Design review: a nanobody against a DUF1937 protein

A loop tryptophan is the landmark of this site on a DUF1937 domain-containing protein from Desulfovibrionaceae. The site also includes acidic residues, an arginine and a threonine-serine-proline stretch. None of the binders here has been made or assayed, so every structure and binding effect is a prediction.

Target sequence: MVRRIYLASPYTSPDEIQCICRYGQVCLMTAQLLREGHLVFSPIAHSHPLAGYGLPVEFEFWQRHCLSFLETWATDLWVLTLWGWEDSRGVNAEIEFARQRGLPVSLINLLGQTEPYHV

Starting nanobody, numbered sequentially along the chain: QVQLVESGGGSVQPGESLRLSCQASGRTFSDYAMAWYRQAPGKQRELVARISTRGSEEYGDSAWGRFTISRDNTRNTVYLQMTSLNVEDTAVYYCNGFRELPGRLYGYVQYWGRGTQVTVSS

Modelled complex:
Amino acid sequence: MVRRIYLASPYTSPDEIQCICRYGQVCLMTAQLLREGHLVFSPIAHSHPLAGYGLPVEFEFWQRHCLSFLETWATDLWVLTLWGWEDSRGVNAEIEFARQRGLPVSLINLLGQTEPYHV
Amino acid sequence: QVQLVESGGGSVQPGESLRLSCQASGRTFSDYAMAWYRQAPGKQRELVARISTRGSEEYGDSAWGRFTISRDNTRNTVYLQMTSLNVEDTAVYYCNGFRELPGRLYGYVQYWGRGTQVTVSS
């Protein structure tokens, strides 16, 4: 079954190594899901390379941009469960948006194992 | 404003154990992910352990298997239990609190304690 997956993941940290690792991890998972024949949008894989090009830093700007994919394109919200995902403001906003729209939410770990997430 | 105060540092012999505590001020402690970092003379500060608001733990390479981080939200305290200490663990240990900020992409606030000295000498 081909899915249009919005792949949410945590990113923000004062520890630059953690940010870089989180970016790499979601890119690896995105690539794996694409190889399996899914369509995938990762807000972090999308936005990380754009840093430093003079875009607004306001959360609402990026929330509007990224949520447009979740609202109109995605069939599923999947959350990559990197350490601290439950504390992520961005991930929690995406989960709440999906809950309000009745979009299926699942957790996916680094081994690619999925389970439904019931909010 | 959050203030963090570490305690429990001291001098021990190799193989011994030590428990560090970090007391936080304020009612919002449960909103913060907490961590221990350390810095030996001439080295960069490195992660020892972190614990999320939900209690999930993550450890740096040097701490794996020997140290345990925990938190008590009713006492606004985070702990680091250190076992099997060796001379390479000698450092100043710093408590850190972290929370993402509303209104800014990738915005956060963090607070650091003044640190507590741990010395392991034979």

At the start, the binder's CDR2 surrounds that tryptophan, target W83, and reaches target D15, E86 and D87. CDR3 lies across target Y11 to P14 and extends to target V57, W62 and R89.

Round 1 makes I51V/S56L/E58V in CDR2. By the model's reckoning, the variant is a far weaker binder than the starting design. Binder I51 only grazes target W83, but S56 makes a backbone hydrogen bond to it and binder E58 rests against it. The variant has no reliable pose, so no single edit can be blamed.

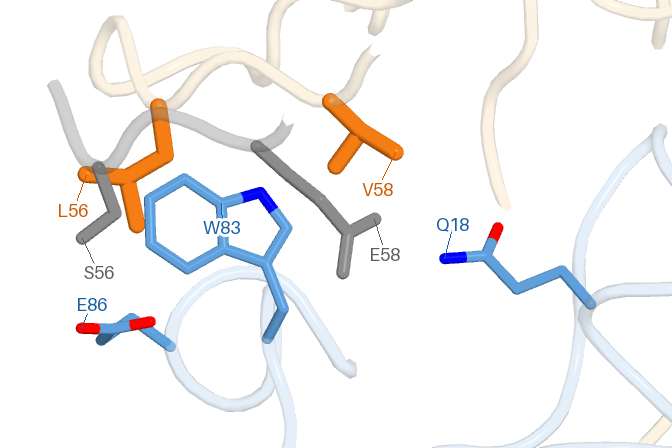
S56L and E58V near target Q18, W83 and E86, with old side chains gray, new ones orange and target residues blue. The close-ups each come from a single predicted structure, whose polar contacts are dashed; the text goes by what most predictions agree on, which may be fewer bonds.

Round 2 makes G107K in CDR3, which is predicted to improve binding. The glycine brushes target T12, and the lysine has no lasting contact. Elsewhere, binder Y37 gains a hydrogen bond to target D15 and binder G103 one to target R89, while binder L105 loses its backbone bond to target V57. Replacing a flexible glycine may reshape the loop. G107K joins the running best.

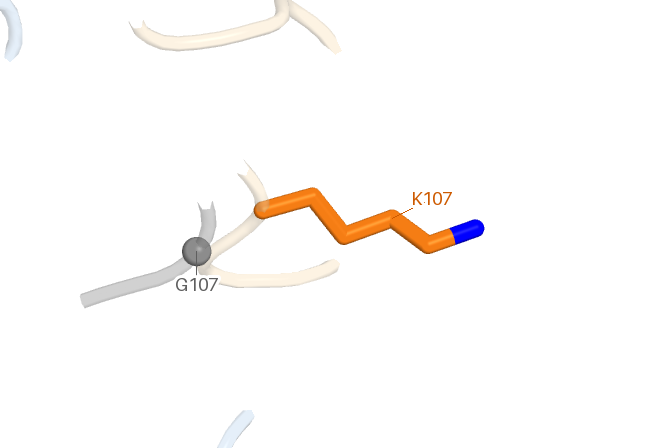
G107K, with no target residue near enough to draw.

Round 3 tries E100F in CDR3. Carrying it, the binder is predicted to be severely impaired. The glutamate lies against target T12 and hydrogen-bonds to the backbone of target R89. Phenylalanine cannot make that bond, which may be why no dependable pose emerges.

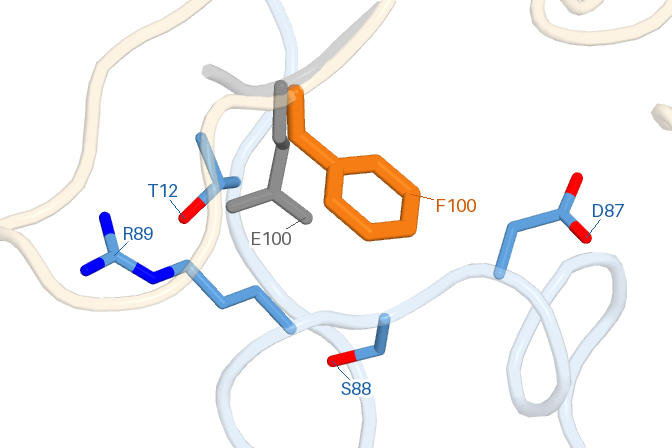
E100F laid onto the earlier pose, beside target T12, D87, S88 and R89.

Round 4 tries G103V. Bearing this substitution, the binder is expected to bind much less strongly. This CDR3 position trades its backbone bond to target R89 for one to target F59, and several contact changes from round 2 reverse. A branched residue may disfavor a turn that glycine allows.

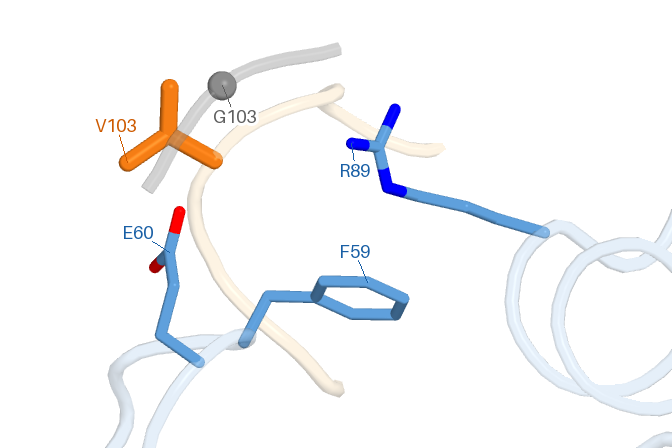
G103V with target F59, E60 and R89.

Round 5 combines E57T/F98W/E100F, and the model rates the variant far weaker than the running best. Binder position 57 still only skims target W83. Binder W98 keeps target P14 but loses S13, and binder F100 lies against target T12 and R89 without the hydrogen bond. Since E100F is damaging alone, this says little about the other edits.

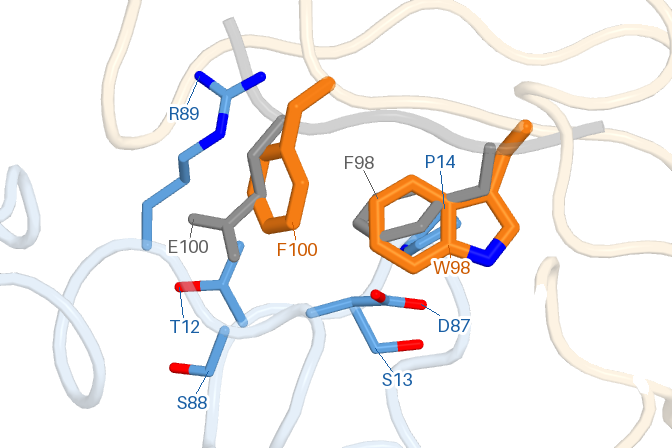
E100F and F98W with target T12 to P14 and D87 to R89.

Round 6 tries R104H in CDR3, which is predicted to impair binding. The arginine forms salt bridges with target E58 and E60 and a backbone bond with target F59. Histidine, shorter and mostly uncharged, merely brushes target V57 and F59, suggesting that this pose benefits from the charge pairing.

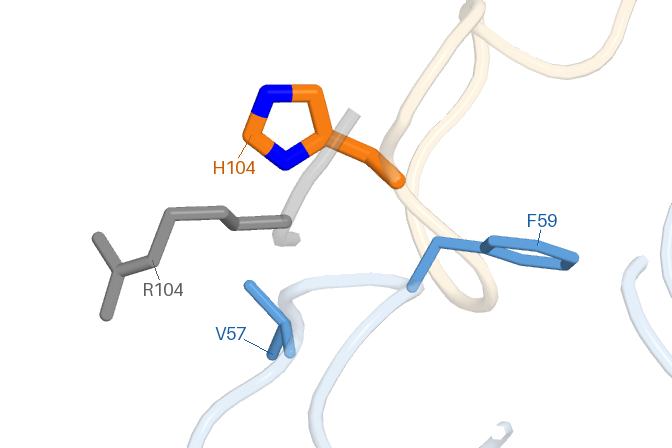
R104H near target V57 and F59, with the old binder laid onto the new pose.

Round 7 tries S52T in CDR2, and predicted binding falls sharply. Threonine keeps the serine's contact with target W83 and adds target D87, but the binder's Y37 loses its bond to target D15 and its R54 the salt bridge to target E86. Branching close to the backbone may fit poorly here.

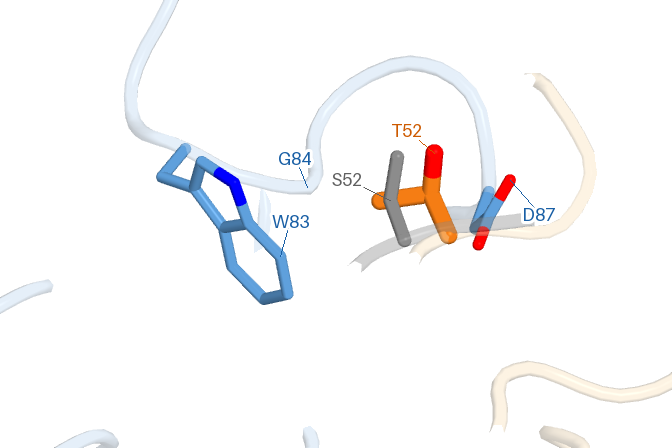
S52T with target W83, G84 and D87.

Round 8 tests Y106V, which is expected to bind less strongly. In the current pose this CDR3 tyrosine covers target E58, F59 and W62. Valine keeps the backbone bond to target V57, but of that surface it reaches only F59, which plausibly explains the loss.

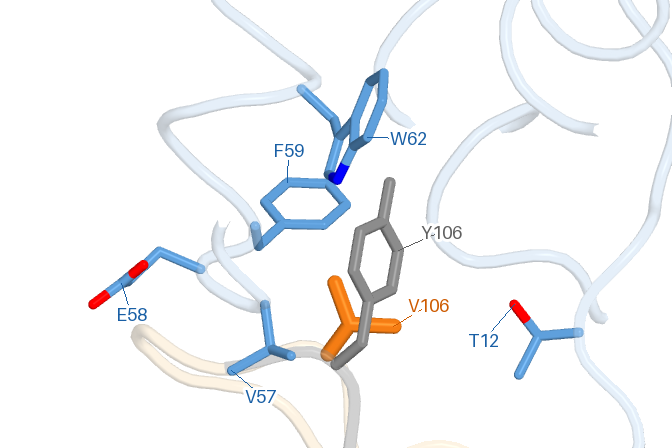
Y106V with target T12, V57, E58, F59 and W62.

Round 9 tests F98Y in CDR3. By the model's reckoning, it is a much weaker binder. The added hydroxyl bonds to the backbone of target T12, but the ring leaves target S13, keeping P14, and binder R104 loses its bonds to target E58 and F59. Satisfying the hydroxyl may pull the loop out of place.

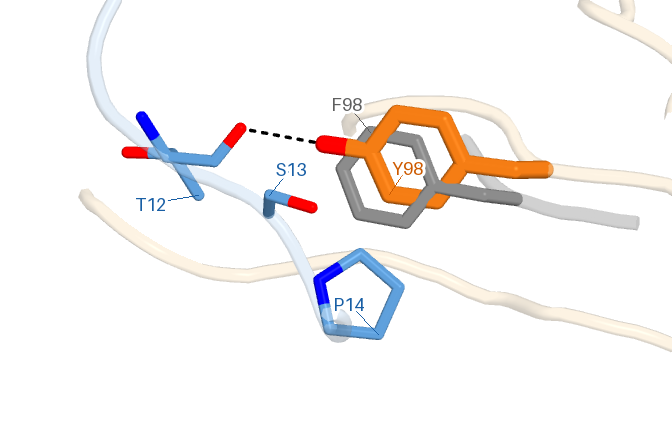
F98Y with target T12, S13 and P14.

Round 10 tests L101Y in CDR3, which badly impairs modelled binding. The leucine's backbone bond to target R89 fades to a glancing contact, and binder Y106 lifts off target E58 and W62. The ring may disturb the loop, though the contacts do not show how.

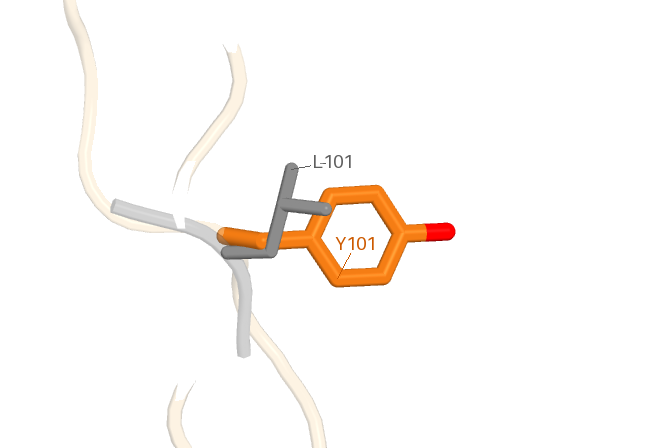
L101Y, with no target residue within drawing range.

Round 11 combines A33I/F98W/L105Y. Carrying these edits, the binder is predicted to improve on the running best. In CDR1, isoleucine nestles against target W83 and D87, which alanine hardly reaches. Binder W98 spans target T12, S13 and P14, adding T12. Binder Y105 leaves the leucine's partners, target E58 and R89, for target W62. Binder E57 gains a backbone bond to target W83, while binder L101 loses its bond to target R89 and binder R104 its bonds to target E58 and F59. Larger side chains seem to fill the interface better, though none is tested alone. All three edits are carried forward.

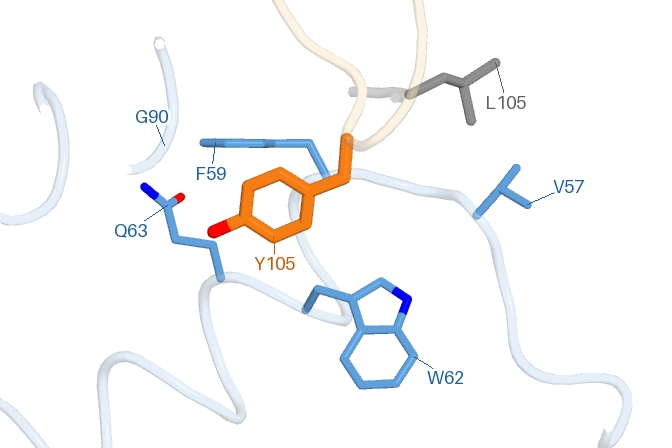
L105Y among target V57, F59, W62, Q63 and G90, with the old binder laid onto the new pose.

Round 12 combines L101Q/R104F/Q110L in CDR3, and the variant is expected to bind with about unchanged strength. Binder positions 101 and 104 now have little contact to lose, and leucine at 110 meets target P14 as glutamine does. That may explain why the arginine can go here, unlike in round 6. The edits are not kept.

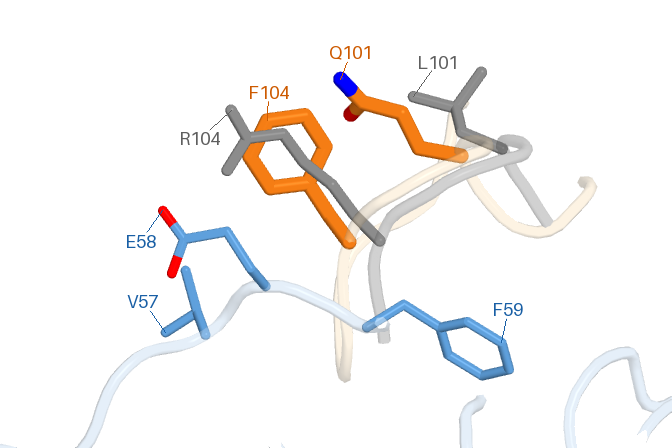
R104F and L101Q near target V57, E58 and F59.

Round 13 tries W98V, which the model makes a far weaker binder. Valine reaches only target P14, giving up T12 and S13. Backbone bonds return at binder L101 and R104 but apparently cannot replace the broad ring.

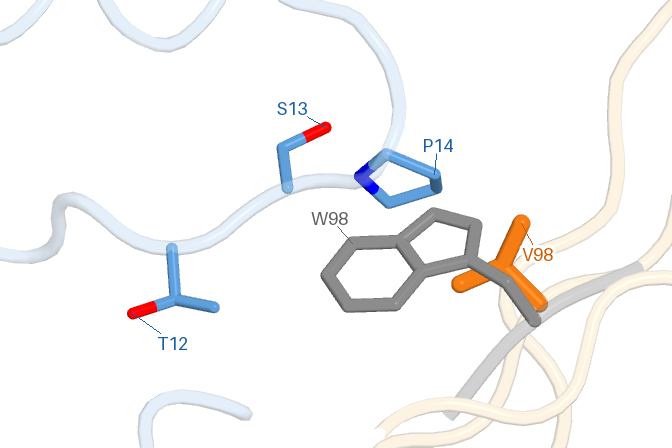
W98V with target T12, S13 and P14.

Round 14 combines R50T/P102D/Q110N, which is predicted to weaken binding greatly. In CDR2, threonine still touches target W83 but loses the arginine's salt bridge to target D15 and its contact with target Q18. Binder D102 gains a salt bridge to target R89, which the proline only grazes, and binder N110 stays on target P14. Losing the arginine is the likeliest cause, though it is not isolated.

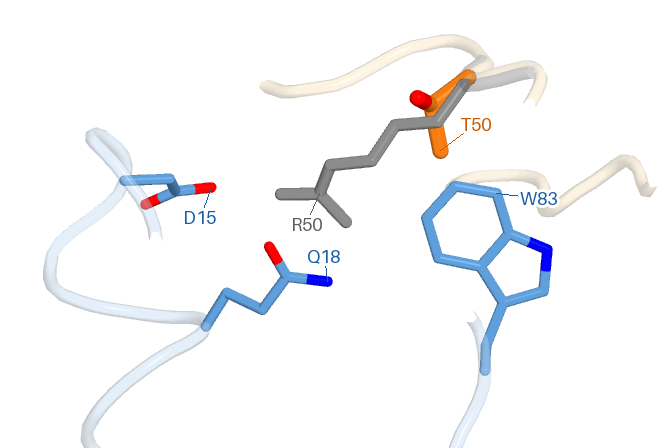
R50T with target D15, Q18 and W83.

Round 15 tries S52N. With it, the binder is essentially unchanged in predicted binding, and the serine stays. Asparagine keeps target W83 and adds a hydrogen bond to target D87, perhaps offsetting binder R54's lost salt bridge to target E86. This suggests that threonine's trouble is shape rather than size.

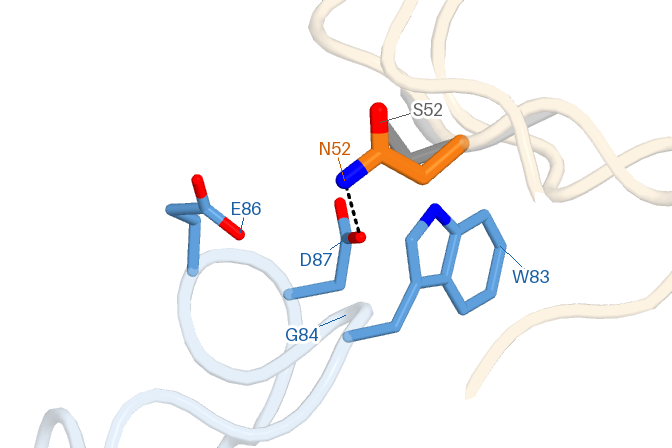
S52N with target W83, G84, E86 and D87.

Round 16 tries E57Y in CDR2, and the variant is expected to bind less strongly. The backbone bond to target W83 survives, and binder R50 slips off target Q18. These contacts leave the drop largely unexplained.

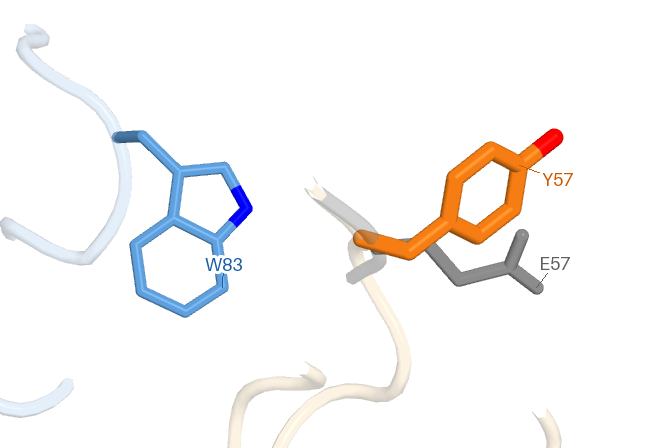
E57Y beside target W83.

Round 17 tries Y106S. By the model's reckoning, it is about as good a binder as the running best, and it is not adopted. The tyrosine now rests on target Y11 and hydrogen-bonds to target S47, whereas serine just brushes target T12. The ring may matter less than in round 8 because binder Y105 now covers target W62.

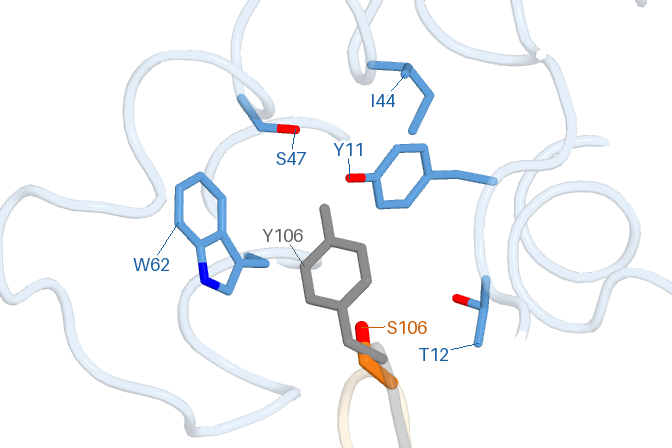
Y106S with target Y11, T12, I44, S47 and W62.

Round 18 tries E100L, which is expected to impair binding. Leucine still leans on target R89 but loses the bond to its backbone and the contact with target T12. Binder T53 also loses its backbone bond to target D87. As with phenylalanine, a nonpolar side chain seems a poor substitute for the glutamate.

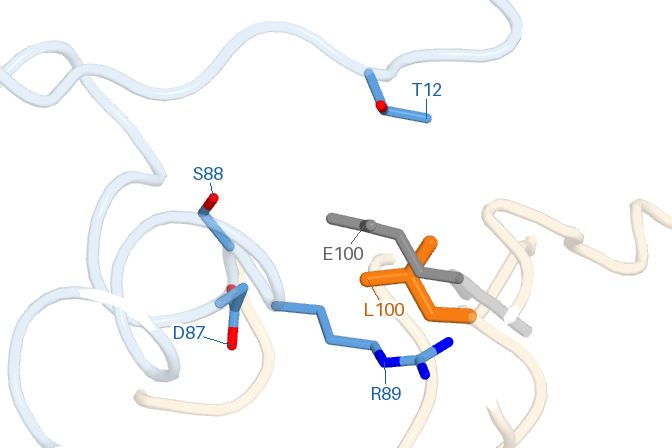
E100L with target T12, D87, S88 and R89.

The best design overall comes from round 11 and carries A33I/F98W/L105Y/G107K. It is predicted to bind far better than the start, with a confidently modelled interface.

Final sequence: QVQLVESGGGSVQPGESLRLSCQASGRTFSDYIMAWYRQAPGKQRELVARISTRGSEEYGDSAWGRFTISRDNTRNTVYLQMTSLNVEDTAVYYCNGWRELPGRYYKYVQYWGRGTQVTVSS

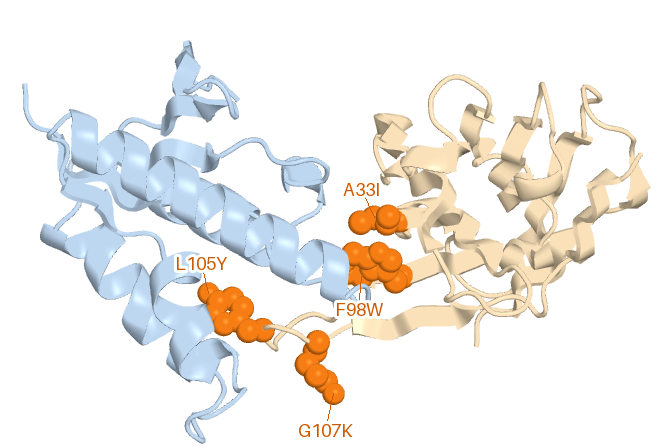
The final complex, with the target pale blue, the binder pale orange and side chains that differ from the start as orange spheres.

The predictions favor a binder that surrounds target W83 while covering target T12 to P14 with a broad aromatic ring at binder position 98, tryptophan in the best design. They favor binder E100 for its hydrogen bond to the backbone of target R89 and, less certainly, binder R50 opposite target D15. Serine or asparagine suits binder position 52, glycine 103, and lysine 107, apparently through loop shape. Binder I33 against target W83 and D87 and binder Y105 on target W62 are supported only together with W98. With those in place, binder positions 101, 104, 106 and 110 look more forgiving.

The predictions argue against nonpolar replacements at binder position 100, valine or tyrosine at 98, the branched residues tried at 52 and 103, tyrosine at 57 or 101, and wholesale changes to the CDR2 residues around target W83.